A nanobody against a histidine kinase domain

A glutamate sits on one of our target's helices, carrying a negative charge right beside a patch of greasy leucines. The target is a signal transduction histidine kinase dimerisation/phosphoacceptor domain-containing protein from Chloroflexota, and the binder is a nanobody of 126 residues.

Target sequence: MAEHHQAPDSHPWAELTAPQTLSLLLHELYAPVSALGDQVSRLTDETLDDGERTEIIGHMRARIDDLSRLVVLLKRYLDDYPMPD

Starting nanobody: DVQLVESGGGLVQAGGSLRLSCAASGFTDSTIIEYWGRQAPGKGREWVSGIASRSGFTAYASSVKGRFTISRDNAKNTLYLQMNNLKPEDTALYYCVKLAFPSGSSPYEPEYKVYWGQGTQVTVSS

Predicted starting complex, target first:
């Protein structure tokens, strides 16, 4: 008994229905995408100084990292809930 | 270090209201999704309501939609469930769940963690 302890084998999404899981993930995905769009628009402002530009680029990197993590979670969700043939 | 503590449960008459709280402490993590689940005696776990942390988008099980409202207070790092028009079938242990990326999690092979509290009992008398 004690020798069979393992990390949980179920993805946390197993407790959510597929539509509710997808809706939550889509909305979480939209936030960084929207922020990136706004930040790209801000970078076209010719009045930005170097400090402001560096700050915007740093925020953009953080949003890209958020997207990367979410994409991995979405891939795991699709692997756990395959579409019927 | 990291703790989720539910509170606000109790005994209430049918038709009554309760507000559950789930206070998170010790978190430096980037929360993605939070939800309330419940488990009645001798039954399986039931998903009740969830919220996407940054967008604030909410979803509800059909059995509670229109009666329950999920919300967050970001400053207090606390999740709430307002339960109105309670029915005896709402009697259960209510627990909160948080999915998060730990601070420093790799964007290419992210670790993630699921946290669950011990729950707070809600008992609805007829």
């Amino acid at each position: 008994m004690a020798e069979h302890h393992q990390a949980p084998d179920s993805h946390p999404w197993a407790e959510l229905t597929a539509p509710q899981t997808l809706s939550l993930l889509l909305h979480e995905l939209y936030a960084p995408v929207s922020a990136l769009g706004d930040q790209v628009s801000r970078l076209t402002d010719e009045t930005l100084d170097d400090g402001e530009r560096t700050e915007i680029i740093g925020h953009m990197r953080a949003r890209i990292d958020d997207l990367s993590r979410l994409v991995v979670l979405l891939k795991r969700y699709l692997d756990d809930y395959p579409m019927p043939d | 270090d990291v703790q989720l503590v539910e509170s606000g449960g109790g005994l209430v008459q049918a038709g009554g209201s309760l507000r559950l709280s789930c206070a998170a402490s010790g978190f430096t993590d980037s929360t993605i999704i939070e939800y309330w689940g419940r488990q009645a005696p001798g039954k399986g776990r039931e998903w009740v309501s969830g919220i996407a942390s940054r967008s604030g988008f909410t979803a509800y099980a059909s059995s509670v939609k229109g009666r329950f409202t999920i919300s967050r207070d970001n400053a207090k790092n606390t999740l709430y469930l307002q339960m109105n028009n309670l029915k005896p079938e709402d009697t259960a242990l209510y627990y909160c769940v948080k999915l998060a990326f730990p601070s420093g999690s790799s964007p290419y092979e992210p670790e993630y963690k699921v946290y669950w509290g011990q729950g707070t009992q809600v008992t609805v008398s007829s």

Every structure and effect here comes from a computed prediction, and none has been confirmed by experiment. Residues are numbered sequentially along each chain, without an antibody scheme.

At the outset, the nanobody's CDR2 loop lies against that glutamate, Glu28, while CDR3 reaches the target helix bearing Arg69 and Leu73. All mutations are in the nanobody, and we compare each mutant with the reference, the best design so far.

1. We begin in CDR3, with Pro110 to Leu and Tyr112 to Val. The proline rests against target Arg69 and Val72 and has a backbone hydrogen bond with Arg76, while the tyrosine contacts Leu73 and Arg76. The mutant ranks far worse, and cannot be placed reliably on the target. Losing a rigid proline or a broad aromatic ring could unseat the loop, but we cannot separate the two.

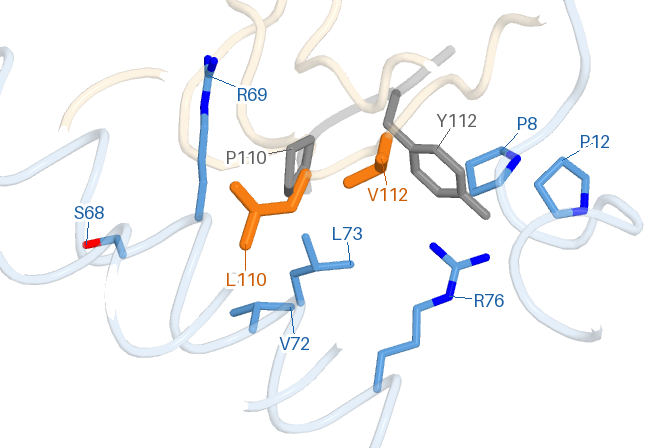
Pro110 to Leu and Tyr112 to Val, with old side chains in gray, new ones in orange, and target residues including Arg69, Leu73 and Arg76 in blue. Dashes in these pictures mark polar contacts in a single prediction; a bond that most other predictions lack is treated as absent in the text.

2. Next come Leu99 to Phe and Val114 to Lys, also in CDR3, where the original residues touch target Trp13 and Pro12 respectively. The predicted effect is positive, and both mutations enter the reference. Phe99 meets target His11 and Pro12, and Lys114 reaches Gln6. The nanobody shifts, bringing its Ile32 and Ile33 onto target Pro12 and giving up the salt bridge from its Arg45 to target Glu15. An aromatic face plausibly suits the histidine and proline rings, though this pair alone cannot assign the credit.

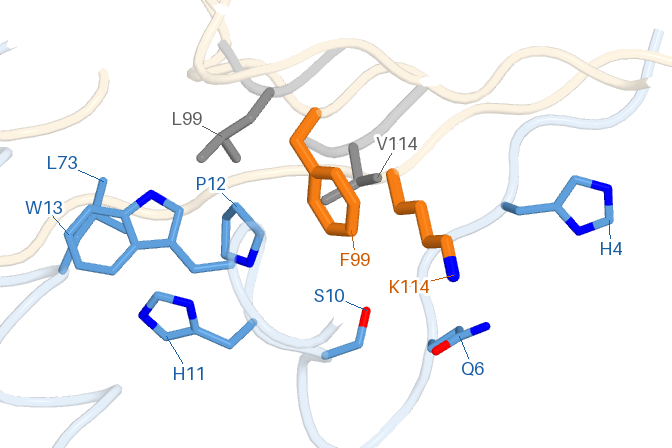
Leu99 to Phe and Val114 to Lys, with target Gln6, His11, Pro12 and Trp13.

3. In CDR2 we have Phe57 to Gln, replacing a ring that spans target Leu16, Gln20, Ser23, Leu24 and His27. Predicted affinity is lower. The glutamine hydrogen bonds to Ser23 and His27 and still touches Leu24, but covers less of the target. The new polar bonds apparently do not repay the loss of the ring.

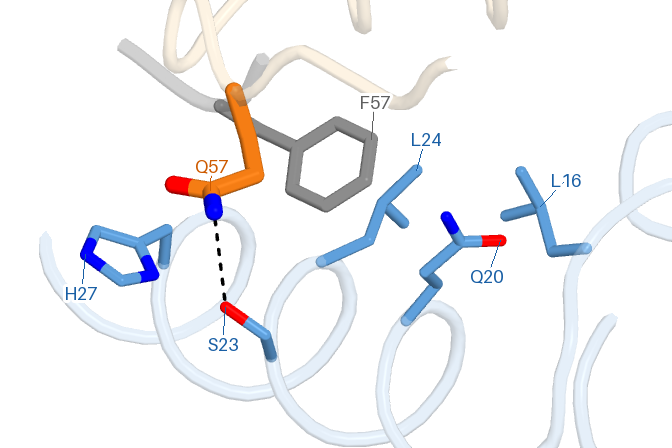
Phe57 to Gln, beside target Leu16, Gln20, Ser23, Leu24 and His27.

4. Now take Phe99 to Leu, which removes the ring from target His11 and Pro12 while keeping the binder's Lys114. The predicted effect is strongly negative. Leucine only grazes target Leu73, and the nanobody moves, drawing its Ile32 and Ile33 off Pro12. This isolates Phe99 as important in the reference, probably because it holds the binder against this target loop.

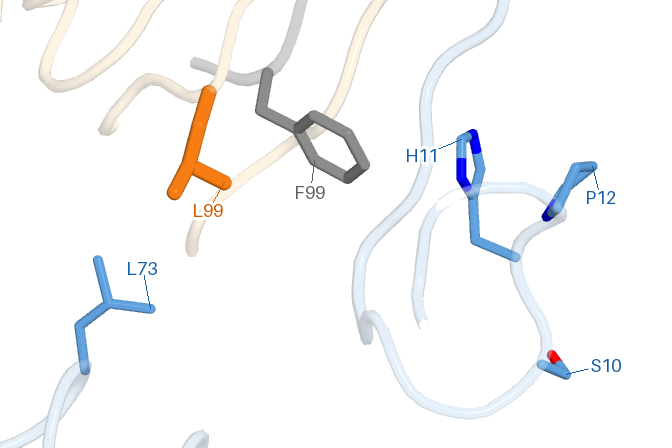
Phe99 to Leu, with target Ser10, His11, Pro12 and Leu73.

5. This mutant combines Pro107 to Tyr with Lys113 to Tyr in CDR3. The proline lies against target Asp65 and Arg69, with a backbone hydrogen bond to Ser68, whereas the lysine just brushes target His5. Together they are predicted to diminish binding sharply, and no dependable bound arrangement emerges. The proline's closer involvement makes its loss the likelier cause, but that is an inference.

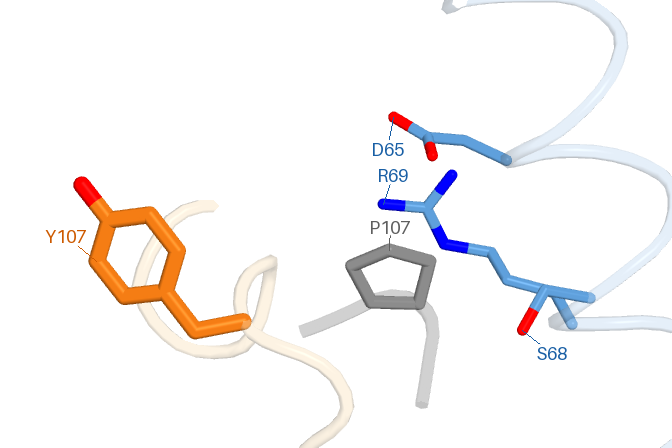
Pro107 to Tyr, laid onto the earlier design's pose beside target Asp65, Ser68 and Arg69.

6. Back in CDR2, consider Arg54 to Leu. In the reference, this arginine sits close to another positive charge, target Arg63. The mutant ranks better and becomes the reference. Leu54 nestles among target Glu28, Pro32, Asp66 and Leu70, with a backbone hydrogen bond to Glu28, and the binder's Ala52 and Ser55 gain contacts with that glutamate too. The likely benefit is relief from charge repulsion, together with a good fit to the nonpolar parts of this patch.

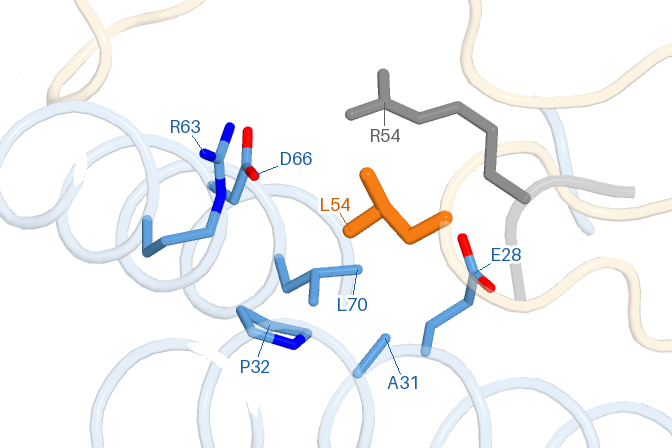
Arg54 to Leu, among target Glu28, Pro32, Arg63, Asp66 and Leu70.

7. With Phe57 to Pro, we replace the ring that now covers target Ser23, Leu24 and His27. Predicted affinity is much lower. Proline keeps Leu24 and His27 but misses Ser23, and the binder's Leu54 loses target Pro32 and Asp66. Its small size and constrained backbone may disturb the neighbouring stretch of CDR2.

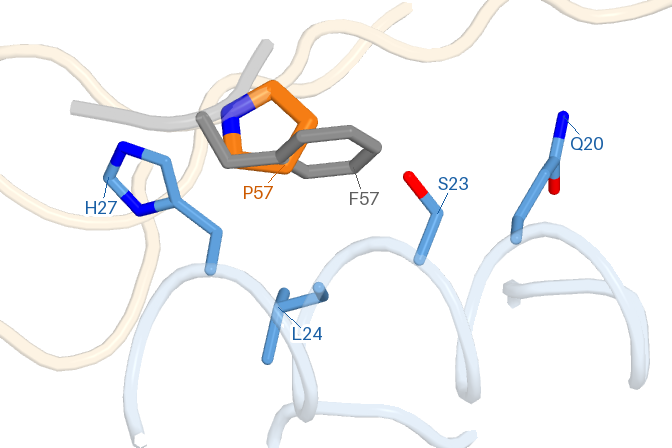
Phe57 to Pro, facing target Gln20, Ser23, Leu24 and His27.

8. Ser53 to Gly removes a CDR2 side chain at a position in only glancing contact with target Glu28. This is predicted to boost binding, so Gly53 joins the reference. Glycine touches Glu28 just as lightly, and the binder's Trp116 loses contact with target His5. The contacts do not explain the gain, although extra backbone freedom might help the loop settle.

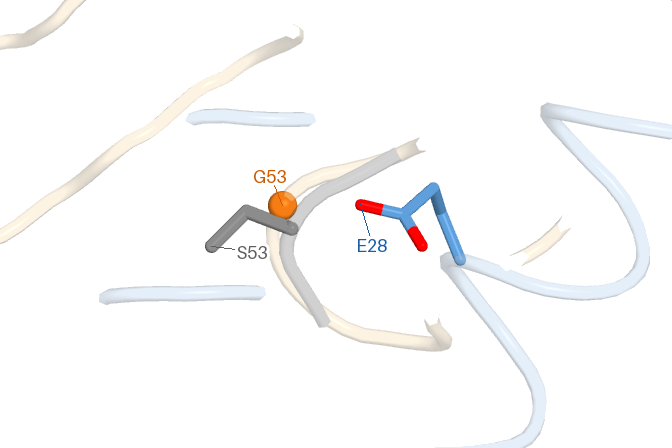
Ser53 to Gly, next to target Glu28.

9. We turn to CDR1 for Tyr35 to Leu, where the tyrosine leans on target Glu15. The predicted effect is heavily negative, and the binder's placement becomes uncertain. The ring may support both the interface and the nanobody's own loops, but we have no reliable new contacts to judge from.

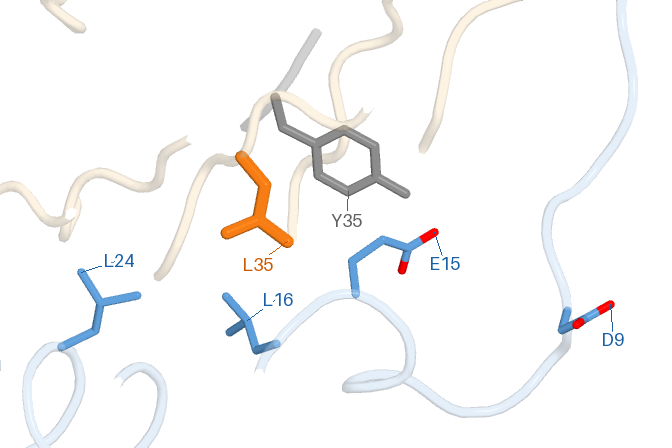
Tyr35 to Leu, with target Asp9, Glu15, Leu16 and Leu24.

10. Phe99 to Val puts a short, branched side chain where the ring meets target His11 and Pro12. This mutant ranks worse. Valine retains Pro12 but loses His11, and the binder's Tyr35 parts from target Glu15. It seems to be only a partial substitute for the flat aromatic surface.

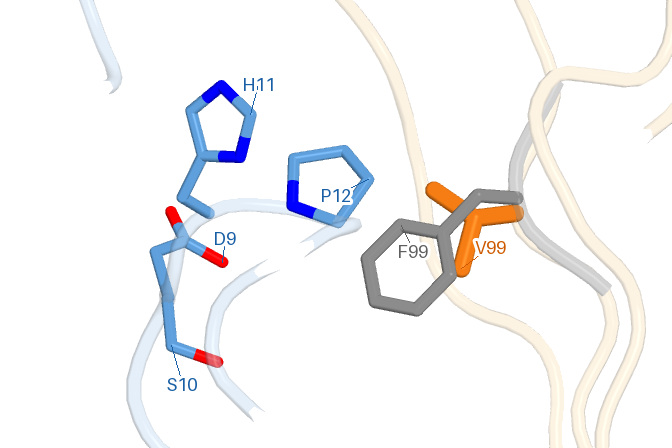
Phe99 to Val, beside target Asp9, Ser10, His11 and Pro12.

11. Phe99 to Leu comes up again, now in a binder carrying Gly53 and Leu54, with the ring still on target His11 and Pro12. Predicted affinity is far lower, with no trustworthy placement of the nanobody. Notice that leucine fares worse than the smaller valine. Size alone cannot account for that, so shape and aromatic character probably matter.

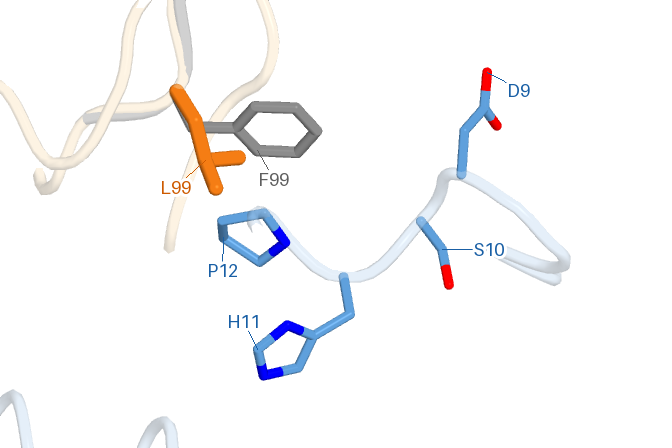
Phe99 to Leu, overlaid on the earlier design's pose with target Asp9, Ser10, His11 and Pro12.

12. Phe57 to Tyr adds a hydroxyl to the ring lying across target Ser23, Leu24 and His27. The predicted effect is essentially neutral, and the reference keeps phenylalanine. Tyrosine touches the same residues. Set beside glutamine and proline, it suggests that the aromatic ring is what counts here.

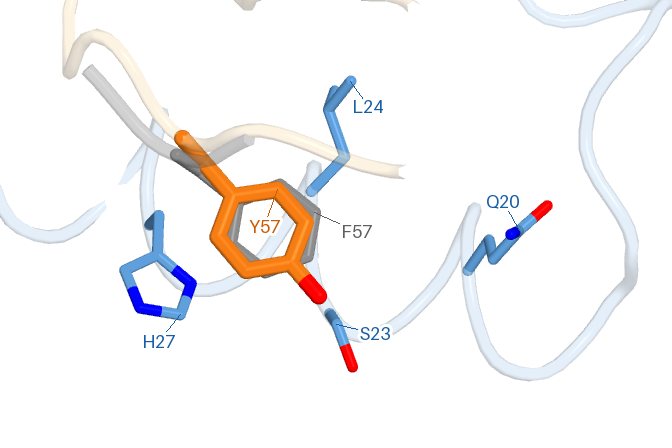
Phe57 to Tyr, alongside target Gln20, Ser23, Leu24 and His27.

13. Here Leu54 to Phe in CDR2 accompanies Tyr108 to Trp in CDR3. The leucine contacts target Glu28, Pro32, Asp66 and Leu70, and the tyrosine touches target Ser68. The pair ranks worse. Phe54 keeps the backbone bond to Glu28 but lies against target Ala31, Pro32 and Arg63, while Trp108 adds target Val71. Phenylalanine may be too bulky for the leucine's niche, though either mutation could be responsible.

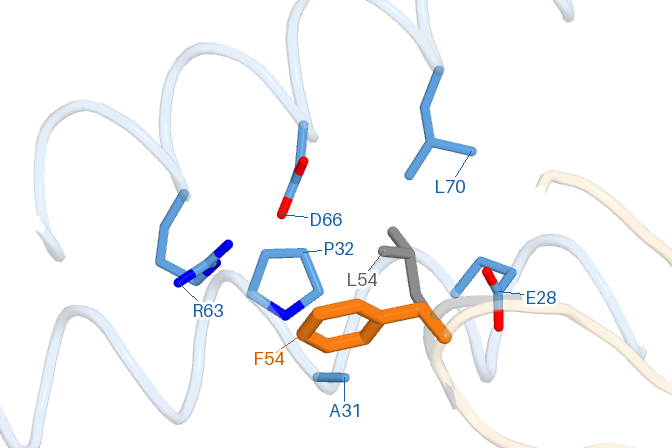
Leu54 to Phe, among target Glu28, Ala31, Pro32, Arg63, Asp66 and Leu70.

14. Pro107 to Asn puts a polar side chain where the proline meets target Asp65 and Arg69. The mutation is predicted to diminish binding greatly. Asparagine hydrogen bonds to both residues, yet the binder's Phe99 loses target His11 and its Tyr108 loses target Ser68. Proline probably gives CDR3 a shape that is worth more than those bonds.

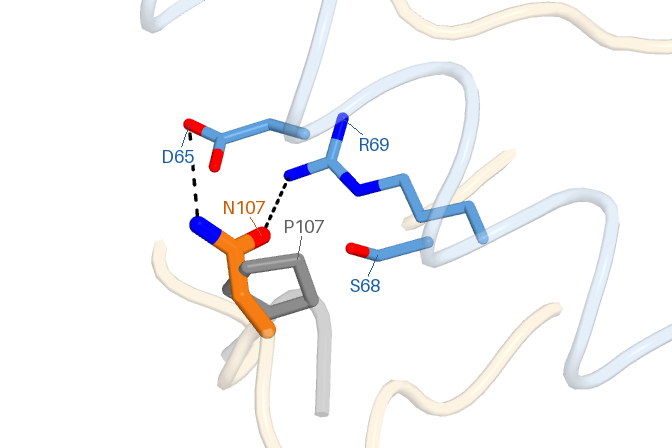
Pro107 to Asn, with target Asp65, Ser68 and Arg69.

15. Leu54 to Arg and Phe99 to Leu restore two starting residues. Leu54 occupies the patch around target Pro32 and Leu70, and Phe99 sits on target His11 and Pro12. The mutant ranks much worse. Arg54 forms a salt bridge with target Asp66 but again lies near Arg63, while Leu99 keeps only Pro12. The binder shifts, and its Ile32 and Ile33 leave that proline. Given the earlier single mutants, both changes probably contribute.

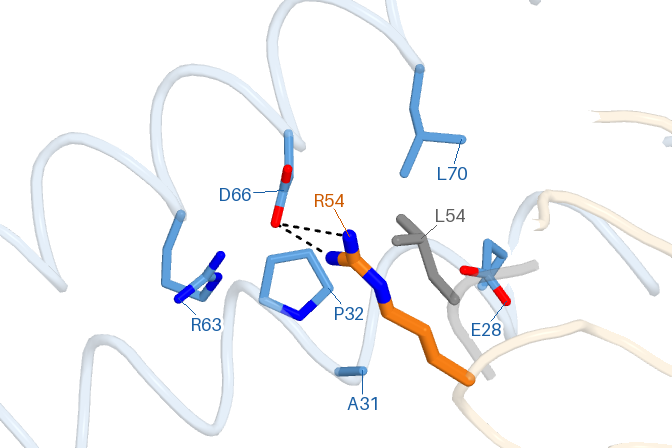
Leu54 to Arg, with target Glu28, Ala31, Pro32, Arg63, Asp66 and Leu70.

16. Within CDR2 we now pair Gly53 to Pro with Ser55 to Arg. The glycine skims target Glu28, while the serine touches His27 and holds Glu28 through both backbone and side-chain hydrogen bonds. The predicted effect is severely negative. Pro53 makes no lasting contact, Arg55 lies against target His27 and Tyr30, and the bonds from binder positions 54 and 55 to Glu28 disappear. Stiffening the loop, enlarging the serine, or both may pull CDR2 off the glutamate.

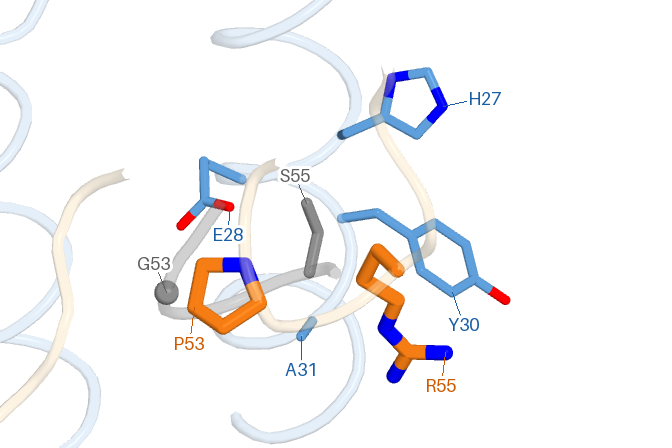
Gly53 to Pro and Ser55 to Arg, near target His27, Glu28, Tyr30 and Ala31.

17. Ser55 to Asn changes only the serine that touches target His27 and hydrogen bonds to Glu28. Predicted affinity is much lower. Asparagine bonds to the backbone of His27 and keeps the backbone bond with Glu28, but the side-chain bond to that glutamate is gone. The binder's Leu54 also loses target Pro32 and Asp66. A small hydroxyl seems to fit here in a way the longer amide cannot.

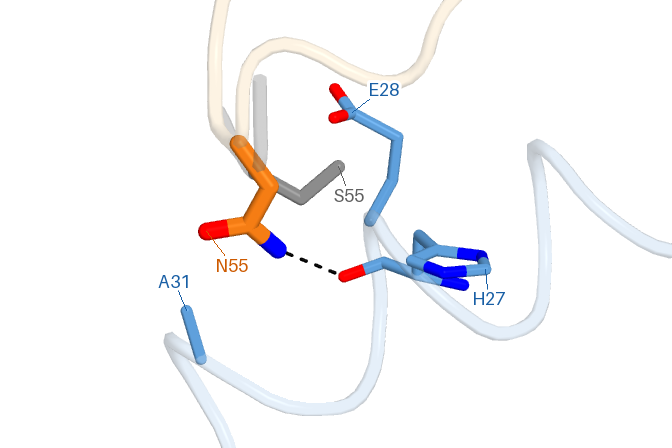
Ser55 to Asn, beside target His27, Glu28 and Ala31.

The best design overall is mutant 8, which carries Ser53 to Gly, Arg54 to Leu, Leu99 to Phe and Val114 to Lys. It ranks far better than the starting nanobody, and its interface is predicted with confidence.

Final nanobody: DVQLVESGGGLVQAGGSLRLSCAASGFTDSTIIEYWGRQAPGKGREWVSGIAGLSGFTAYASSVKGRFTISRDNAKNTLYLQMNNLKPEDTALYYCVKFAFPSGSSPYEPEYKKYWGQGTQVTVSS

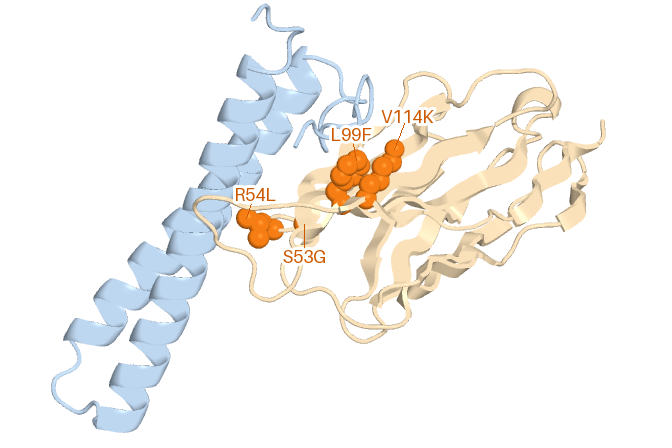
The whole final complex, with the target in pale blue, the binder in pale orange, and side chains that differ from the start as orange spheres.

So what does this target want from a binder? Around its Glu28, the predictions favor a CDR2 with glycine at 53, leucine at 54 reaching target Pro32 and Leu70, and a small hydrogen-bonding serine at 55. Binder position 57 does best with an aromatic ring, Phe or Tyr, across target Leu24 and His27.

Against the target's His11 and Pro12, they favor phenylalanine at binder position 99, and against its Glu15, tyrosine at 35. Along the helix bearing target Arg69, they favor keeping the binder's Pro107, along with Pro110 and Tyr112, which are tested only as a pair. The binder's Lys114 is carried along without evidence of its own contribution.

The predictions argue against arginine at 54 near target Arg63, larger side chains at 55, and nonaromatic replacements at 35, 57 and 99. They also discourage trading a well-seated ring for extra hydrogen bonds: at both 57 and 107, the new bonds form and predicted affinity still falls.